Designing a nanobody against dephospho-CoA kinase

A tyrosine flanked by lysines on a helix marks the binding site on the target, the GTP-dependent dephospho-CoA kinase of Methanosphaera stadtmanae. Every structure and binding effect here is computed, not measured.

Target: MLTLPKYLRSELKKPLGQLYKSIDIIEEKLHQQLSEDKLIISIGDATTKNLIKLNIQPQICIVDNKIEREPVEHKLTHTDNLVHVNNPAGCITDELVKICIDSINTATSNNPVIIEVKGEEDLAVLPCILNAPKDTFILYGQPKEGVVLVCVNEAFNKAKHFYKQLNKE

Starting nanobody: QLQLVESGGGLVQPGGSLRLSCEASGFNLGSGTSYWYRQAPGKQRELVAFINSFGDTDYADSVKGRFTISRDNAKNTVYLQMNSLRPEDTAIYYCVTELFIGADLDDYWGKGTPVTVSS

Predicted complex (target, then binder):
């Protein structure tokens, strides 16, 4: 299990990719990504819901379901590929990394995977960047500011630099 | 035991070619990212090329167009084809693989194989 050191918290609050005010701004780019059979990973409940509303179905969705206690509007029941993982706040567990790698290797547009995280899902962006194909897009929310689009090829070295600084527990 | 064993280094004239090999044991090279690094005497170690588990590759500007990294998963071996060799390519070449062991991202290094480009 890895833990986030205090000195790195402020660096990881900075977007790991381009910040957009809304997903609508990049909607055509995301449709093009899927039309080319390239991977999209969404991280966060609101980001995933907004993508689905635009008829953009990420092959991998990483969510914690903290907000979704009522009937689920984004129809996660359309895939049998639902996996559960524990990931405490400020941590990256062995279980999370394994599920990220397995999902990256197996998920398709016809069989997308939902990774339900008990705890916090936001640090999953790091193992996803380090294990995804170069042409992958990762989307996550920046609270009160919008959505971050991560192009894995562009973010790889920075993600590795941060990952190597995590504490081994 | 996880091991990387390099071979194929040696003495070659400028403009010549060499093919370095790196055979892995104890793990599958296709599960991680493999690198070639080099270190000349008195210099810092530098990245030469890499290949990830999906087959994506990249190269240092100094070797782009002359060197090619590849992997043969059946032989569990990564290669560096070095063409149009120059004296400045003289170095010890290291095969390196990064693997996830659980959440830990660990580096495994070969012992290195020397390459000398000289007339």
């Amino acid at each position: 299990m890895l833990t986030l050191p205090k000195y790195l918290r402020s660096e990881l609050k900075k977007p790991l990719g381009q910040l957009y005010k809304s997903i609508d701004i990049i909607e055509e780019k995301l449709h093009q990504q899927l039309s080319e059979d390239k991977l999209i990973i969404s991280i966060g409940d609101a980001t995933t819901k907004n993508l689905i509303k635009l008829n953009i179905q990420p092959q991998i969705c990483i969510v914690d379901n903290k907000i979704e206690r009522e009937p689920v509007e984004h129809k996660l029941t359309h895939t049998d590929n639902l996996v559960h993982v524990n990931n405490p706040a400020g941590c990256i567990t062995d279980e999370l990394v394994k599920i990220c790698i397995d999902s990256i290797n197996t998920a398709t547009s016809n069989n997308p995977v939902i990774i339900e995280v008990k705890g916090e899902e936001d640090l999953a962006v790091l193992p996803c960047i380090l294990n995804a194909p170069k042409d992958t897009f990762i989307l996550y929310g920046q609270p009160k500011e919008g959505v971050v689009l991560v192009c894995v090829n562009e973010a790889f070295n920075k993600a590795k630099h941060f990952y190597k600084q995590l504490n081994k527990e | 035991q996880l091991q990387l064993v390099e071979s194929g280094g040696g003495l070659v004239q400028p403009g010549g070619s060499l093919r370095l090999s790196c055979e892995a044991s104890g793990f599958n090279l296709g599960s991680g990212t493999s690198y070639w690094y080099r270190q000349a005497p008195g210099k810092q170690r530098e990245l030469v090329a890499f290949i990830n588990s999906f087959g994506d590759t990249d190269y240092a500007d100094s070797v782009k167009g002359r060197f090619t990294i590849s992997r043969d998963n059946a032989k569990n071996t990564v290669y560096l084809q070095m063409n149009s060799l120059r004296p400045e390519d003289t170095a010890i070449y290291y095969c390196v693989t990064e693997l996830f062991i659980g959440a830990d991202l660990d580096d495994y290094w070969g012992k290195g194989t020397p390459v000398t480009v000289s007339s």

Numbering is sequential along each chain, not by an antibody scheme. Target residues are labelled as such; all others belong to the binder, whose binding loops are CDR1, CDR2 and CDR3. The starting nanobody is the running best until a trial replaces it.

Trial 1. CDR3's F100 nestles against target V97, I101, L130, N131 and Y163; CDR2's F50 has no steady contact. Does F50->Y/F100->W improve or worsen binding?

Prediction: It worsens it. W100 keeps those neighbours, reaches target P127 and hydrogen-bonds to target N131, but L105 leaves target K160. The larger ring may crowd the site, though Y50 could also contribute.

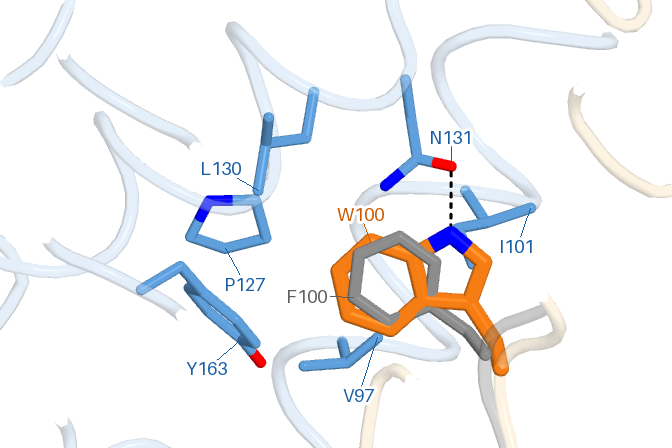
F100->W, with the old side chain gray, the new one orange, and target V97, I101, P127, L130, N131 and Y163 blue. Dashes in these pictures mark polar contacts in a single prediction; the text follows the consensus of the predictions, so the two can differ.

Trial 2. CDR3's D104 rests against target K168; CDR1's N28 has no steady partner. Would N28->S/D104->V compromise the binder's hold?

Prediction: Unlikely; the hold probably stays the same. Valine still meets the lysine, and losing L105's backbone hydrogen bond to target K164 seems tolerable.

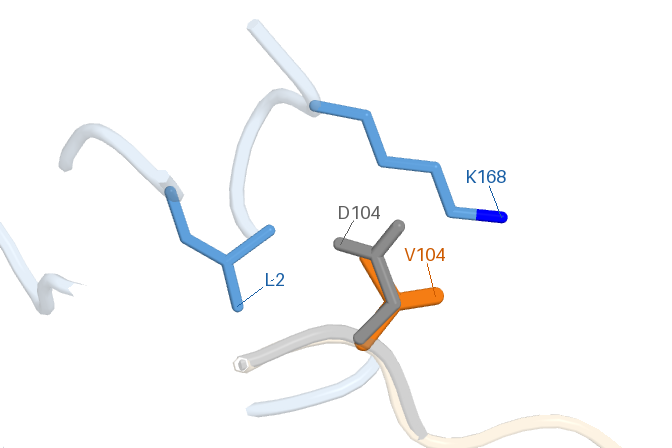
D104->V beside target L2 and K168.

Trial 3. CDR1's Y35 hydrogen-bonds to target K160, CDR2's T57 grazes target K134, and L105, next to D104, lies against target K160, Y163 and K164. What does Y35->E/T57->I/D104->Q/L105->E do to binding?

Prediction: Binding becomes far weaker, and no reliable pose emerges. A charge in leucine's nonpolar niche is one plausible cause.

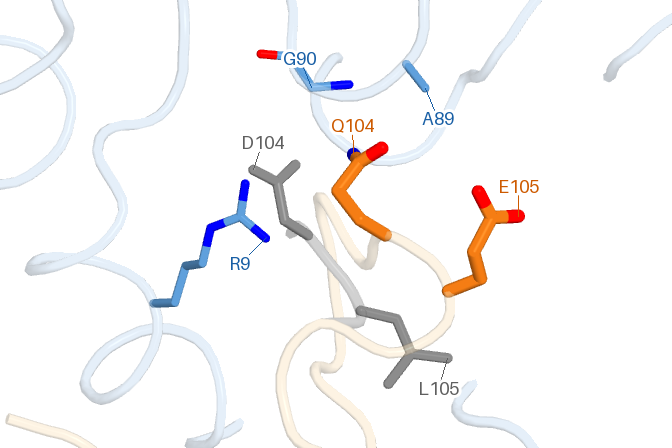
L105->E/D104->Q near target R9, A89 and G90, with the old binder laid onto the new pose.

Trial 4. CDR2's F54 touches target I104, A132 and P133; CDR3's E98 forms salt bridges with target K160 and K164. Where does F54->W/E98->Q land relative to the running best?

Prediction: On par. The bridges go, perhaps offset by new hydrogen bonds from W54 to target N131's backbone and from Y37 to target K160.

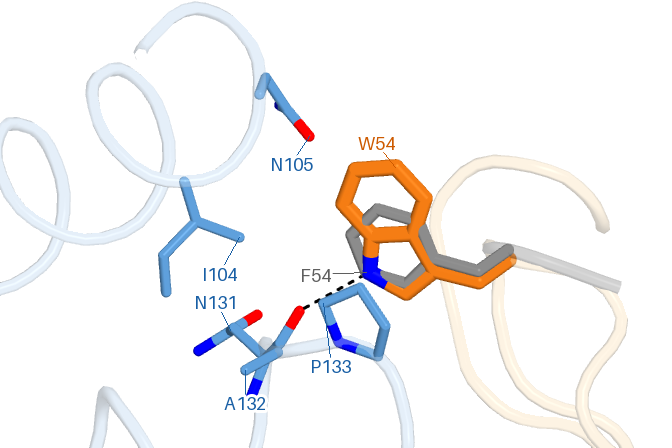
F54->W among target I104, N105, N131, A132 and P133.

Trial 5. CDR1's S31 makes no steady contact, while D104 leans on target K168. How would you summarise the effect of S31->T/D104->V?

Prediction: Unaltered binding. T31 finds no partner, and valine again preserves the lysine contact.

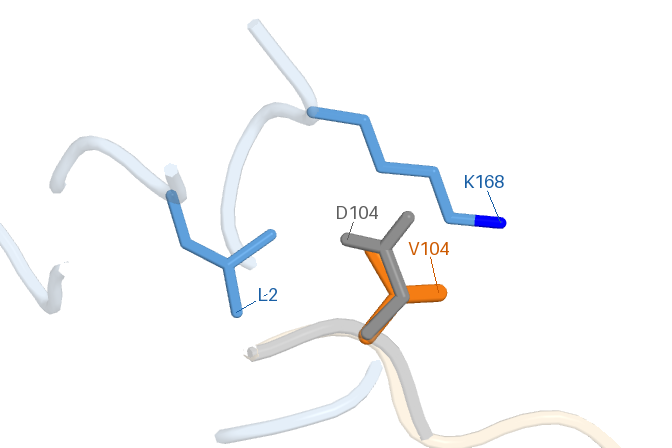
D104->V with target L2 and K168.

Trial 6. S31, CDR2's D58 and CDR3's I101 lack steady contacts; D104 adjoins target K168. Does S31->I/D58->N/I101->V/D104->E improve or worsen binding?

Prediction: It worsens it. I31 brushes target L130, F54 slides from target I104 and A132 toward target K134 and F156, and Y35 loses its hydrogen bond. This rearrangement may be the cost, but no single mutation can be blamed.

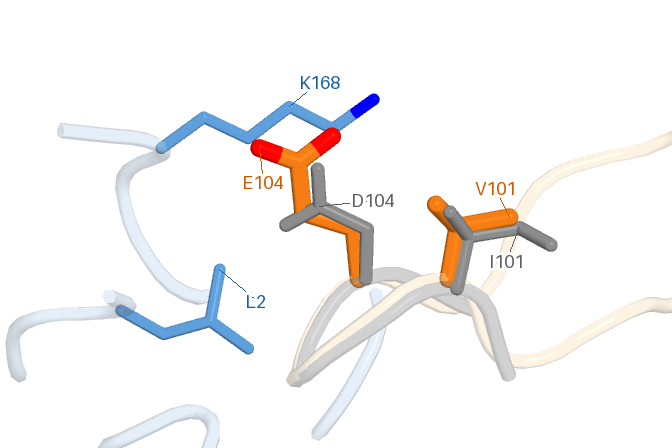
D104->E/I101->V with target L2 and K168.

Trial 7. F54 and F100 cover largely nonpolar patches, and CDR2's D56 hydrogen-bonds to target K134's backbone. CDR3's A103 fits against target L2, I92 and D94, its backbone bonding to target D94 and Y163. Would F54->L/D56->E/F100->R/A103->V compromise the hold?

Prediction: Yes, likely severely. The binder cannot be placed with confidence. Arginine may suit F100's greasy pocket poorly, and valine may overfill alanine's space.

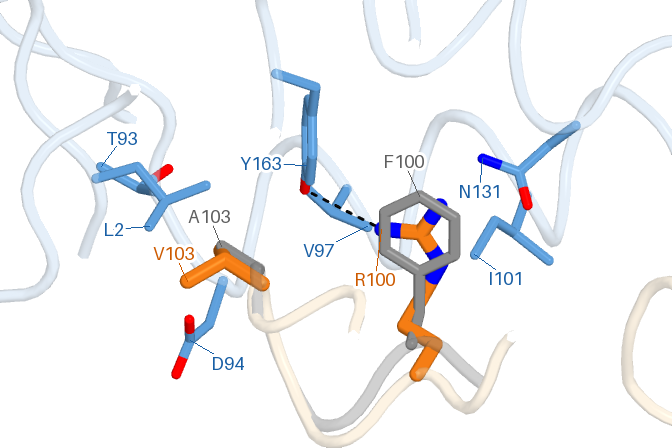
A103->V/F100->R among target L2, D94, V97, I101 and Y163.

Trial 8. Y35 and D56 hydrogen-bond to target K160 and K134 respectively, while F100 and A103 both engage target Y163. What consequence does Y35->S/D56->K/F100->K/A103->V have?

Prediction: Binding becomes much weaker, with no dependable pose. As in the previous trial, a positive residue at 100 accompanies V103, so their effects remain entangled.

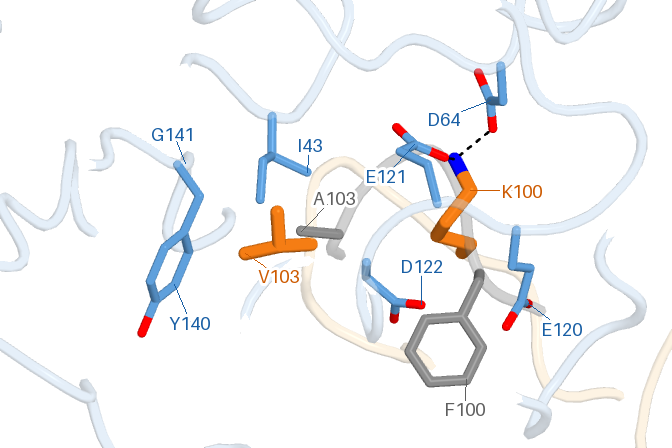
F100->K/A103->V near target I43, D64, E120, E121 and Y140, with the old binder laid onto the new pose.

Trial 9. S31 has no steady partner, and D104 touches target K168. Where does S31->T/D104->T land against the running best?

Prediction: On par. T104 only skims target L2 and K168. L105's backbone bond and D106's salt bridge to target K168 disappear, suggesting neither is essential.

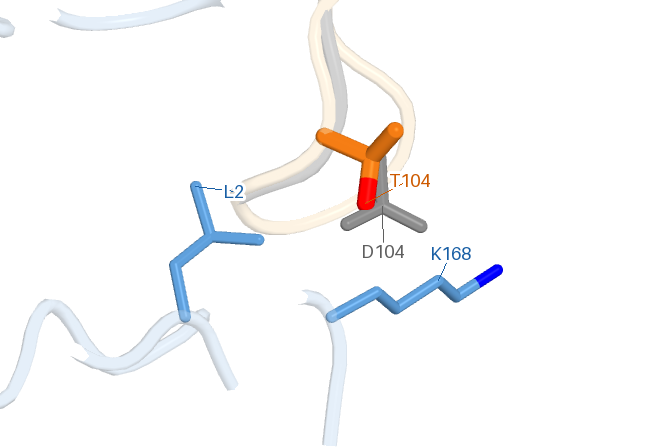
D104->T beside target L2 and K168.

Trial 10. CDR2's S53 lacks a steady contact; CDR3's D106 pairs with target K168. How would you summarise S53->K/D106->T?

Prediction: Enhanced binding. The longer K53 reaches and hydrogen-bonds to target N131, plausibly outweighing the loss of D106's salt bridge and L105's backbone bond. Both mutations enter the running best.

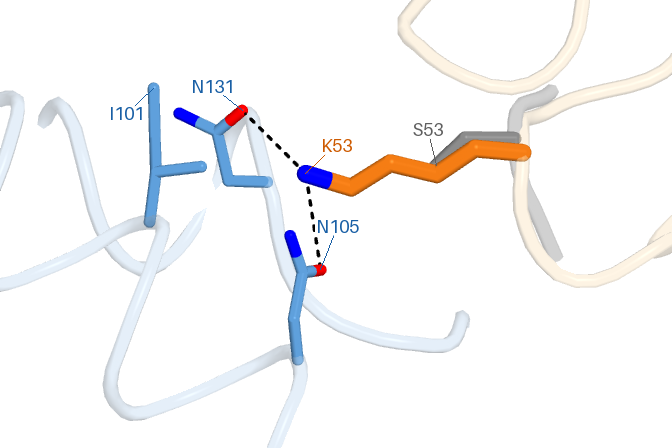
S53->K near target I101, N105 and N131.

Trial 11. CDR1's S31 and G32 lack steady contacts, E98 bridges target K160 and K164, and D104 touches target K168. Does S31->D/G32->A/E98->D/D104->E improve or worsen binding?

Prediction: It improves it. D98 bridges only target K160, but the longer E104 gains a salt bridge to target K168, and L105's backbone bond returns. Better-placed charges may explain the gain, although no mutation is isolated. All four carry forward, and K53 now bonds to target N105.

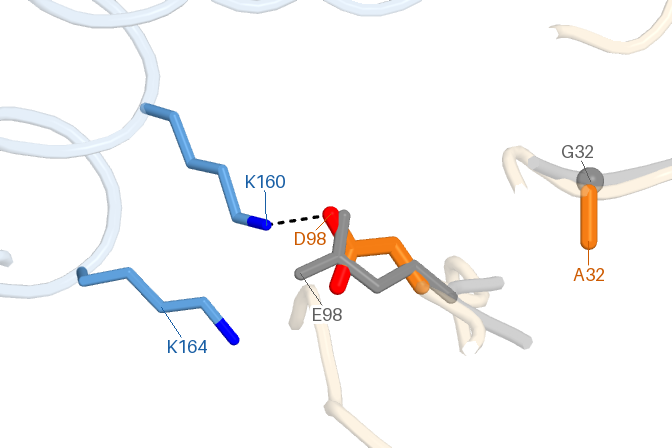
E98->D/G32->A with target K160 and K164.

Trial 12. D56 and the backbone of T57 both hydrogen-bond to target K134. Would D56->L/T57->Q compromise the hold?

Prediction: Probably, though with some doubt. Those bonds vanish, L56 merely grazes target N157, and the pose shifts, moving Y35 from target K160 to target K164. This stretch of CDR2 may help orient the binder.

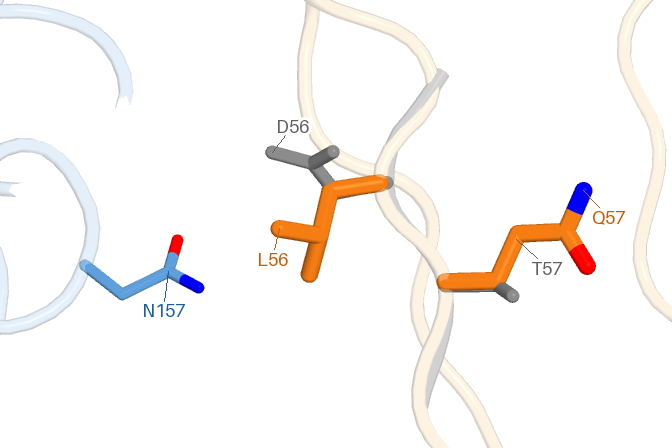
D56->L/T57->Q near target N157, with the old binder laid onto the new pose.

Trial 13. K53 hydrogen-bonds to target N105, and L105 sits against target Y163 and K164. What does K53->F/L105->F do to binding?

Prediction: Binding becomes far weaker, leaving the pose uncertain. Phenylalanine cannot supply lysine's side-chain hydrogen bond, and a rigid ring may not fit at 105.

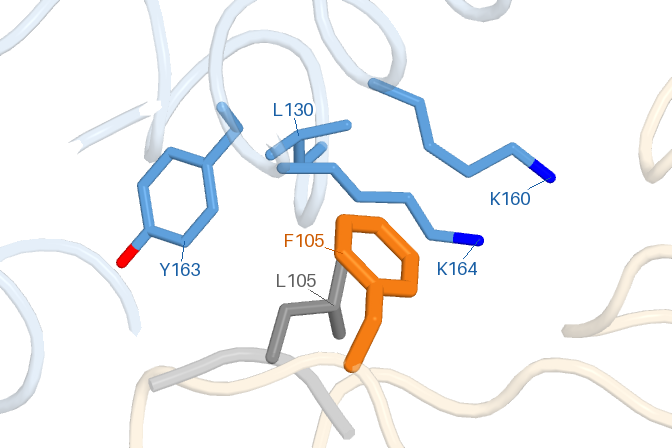
L105->F among target L130, K160, Y163 and K164.

Trial 14. F54 rests on target I104, A132 and P133; E104 bridges target K168. Where does F54->Y/E104->Q land relative to the running best?

Prediction: Below it. Y54 hydrogen-bonds to target N105 and target N131's backbone but leaves target I104, while K53 loses its bond. Neutral Q104 forfeits the salt bridge. Together, the losses seem to outweigh the gains.

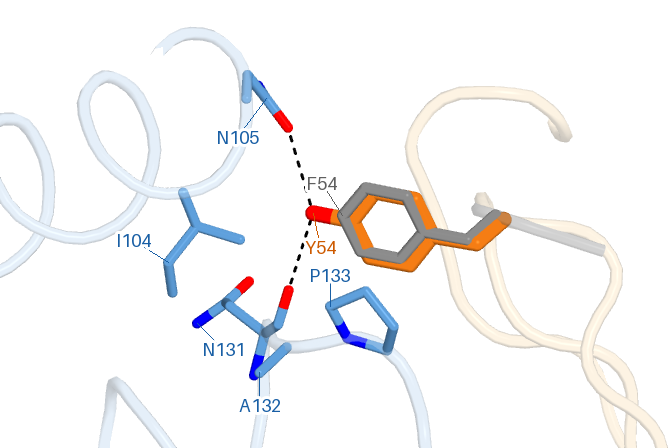
F54->Y among target I104, N105, N131, A132 and P133.

Trial 15. F54 and E104 start with those same contacts; in CDR3, G102 skims target D94 and V97, and T106 skims target K164. How would you summarise F54->Q/G102->T/E104->D/T106->Q?

Prediction: Essentially unaltered binding. Q54 and K53 hydrogen-bond to target N131, T102 meets target D94, and D104 keeps the salt bridge. The new contacts may balance reduced packing at 54 and lost bonds to target N105 and K160.

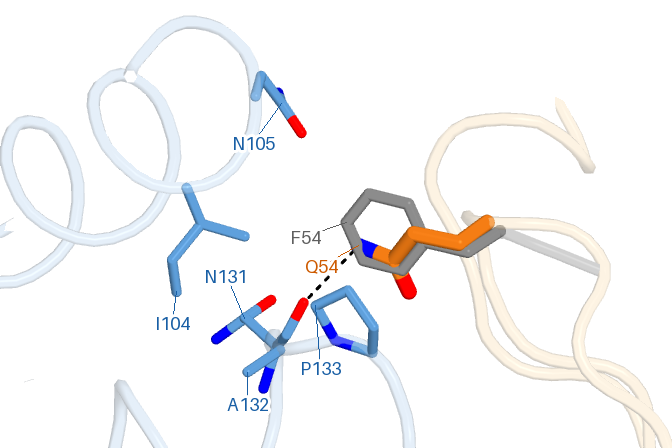
F54->Q among target I104, N105, N131, A132 and P133.

Trial 16. F54 and F100 occupy their nonpolar patches, T57's backbone bonds to target K134, and CDR3's D107 bridges target K164. Does F54->A/T57->A/F100->Y/D107->W improve or worsen binding?

Prediction: It worsens it greatly, and no trustworthy pose remains. Removing a ring, burying a hydroxyl and losing a charge pair could each contribute.

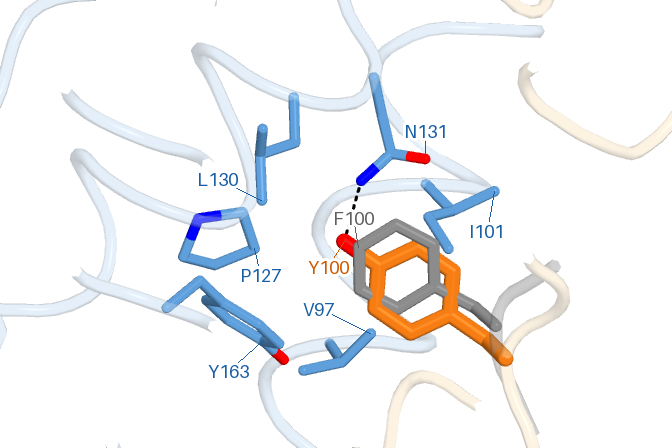
F100->Y among target V97, I101, P127, L130, N131 and Y163.

Trial 17. L105 lies against target Y163 and K164, and D107 pairs with that lysine. Would L105->W/D107->W compromise the hold?

Prediction: Yes, likely by a wide margin. No convincing pose is found. The tryptophans may be too bulky against this helix, and neither replaces aspartate's charge.

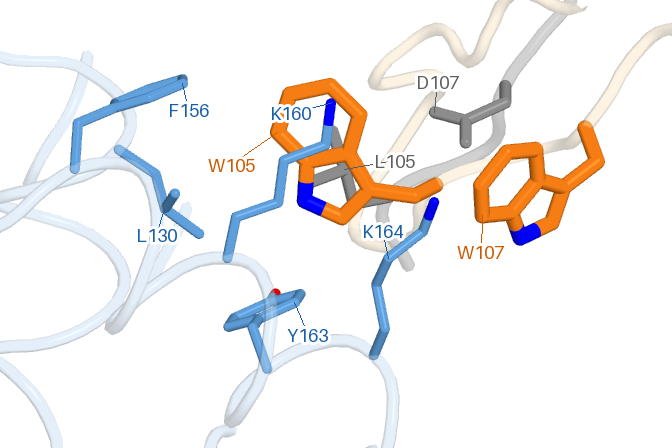
L105->W/D107->W near target L130, F156, K160, Y163 and K164.

Trial 18. A32 has no steady contact; K53, D98 and E104 engage target N105, K160 and K168 respectively. What consequence does A32->G/K53->S/D98->E/E104->D have?

Prediction: Binding probably becomes weaker. E98 regains target K164, but that apparently fails to repay losing K53's hydrogen bond, the salt bridge at 104 and L105's backbone bond.

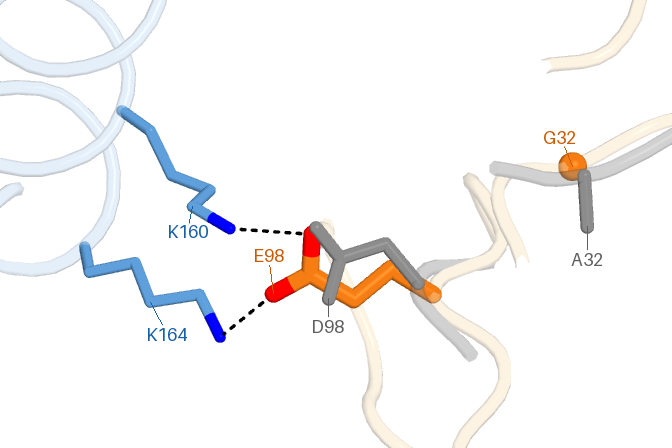
D98->E/A32->G with target K160 and K164.

Trial 19. In CDR1, neither N28 nor T33 steadily touches the target. Where does N28->T/T33->V land relative to the running best?

Prediction: Above it, and both mutations are kept. Valine swaps threonine's hydroxyl for a methyl and settles against target F156. That nonpolar contact is the likelier cause, since T28 finds no partner, but neither mutation is tested alone.

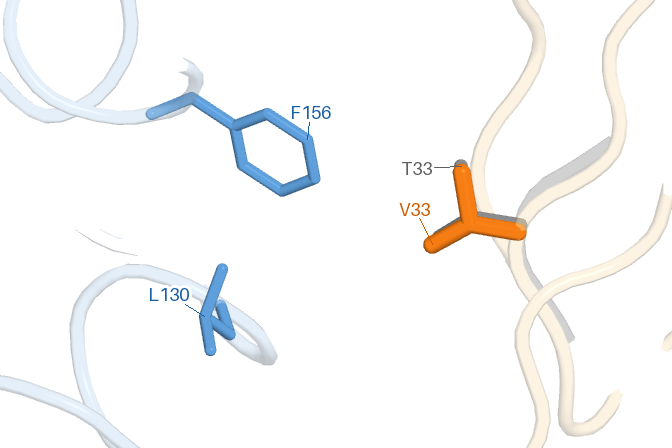
T33->V beside target L130 and F156.

The overall best carries N28->T/S31->D/G32->A/T33->V/S53->K/E98->D/D104->E/D106->T. It has a confidently modelled interface and is predicted to bind far better than the start.

Final nanobody: QLQLVESGGGLVQPGGSLRLSCEASGFTLGDAVSYWYRQAPGKQRELVAFINKFGDTDYADSVKGRFTISRDNAKNTVYLQMNSLRPEDTAIYYCVTDLFIGAELTDYWGKGTPVTVSS

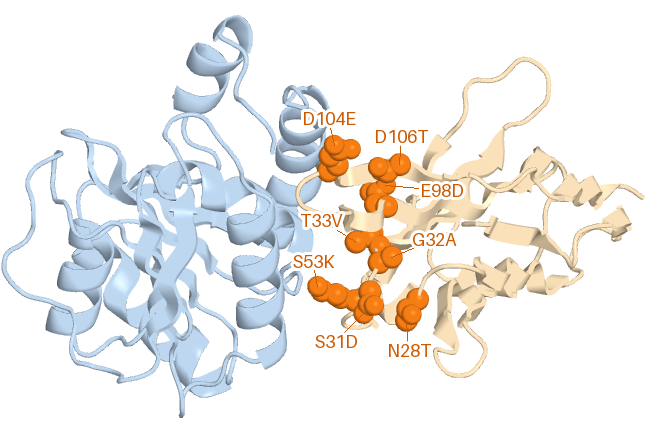
The final complex, target pale blue and binder pale orange, with side chains that differ from the start as orange spheres.

The predictions favor a nonpolar core of closely fitting side chains: F100 among target V97, I101, L130 and Y163, small A103 near target I92, and L105 against target Y163 and K164. V33 and F50 extend this core onto target F156. F54 covers target I104, A132 and P133, though tryptophan or glutamine can serve there in some combinations.

Around the core, they favor acidic residues at 98, 104 and 107, facing target K160, K168 and K164 respectively, and hydrogen bonds from Y35, K53 and D56 to target K160, N105 and K134. Judging from combined mutations, they argue against charged or larger side chains at 100 and 105, extra bulk at 103, tryptophan at 107 and, less firmly, giving up CDR2's bonds to target K134.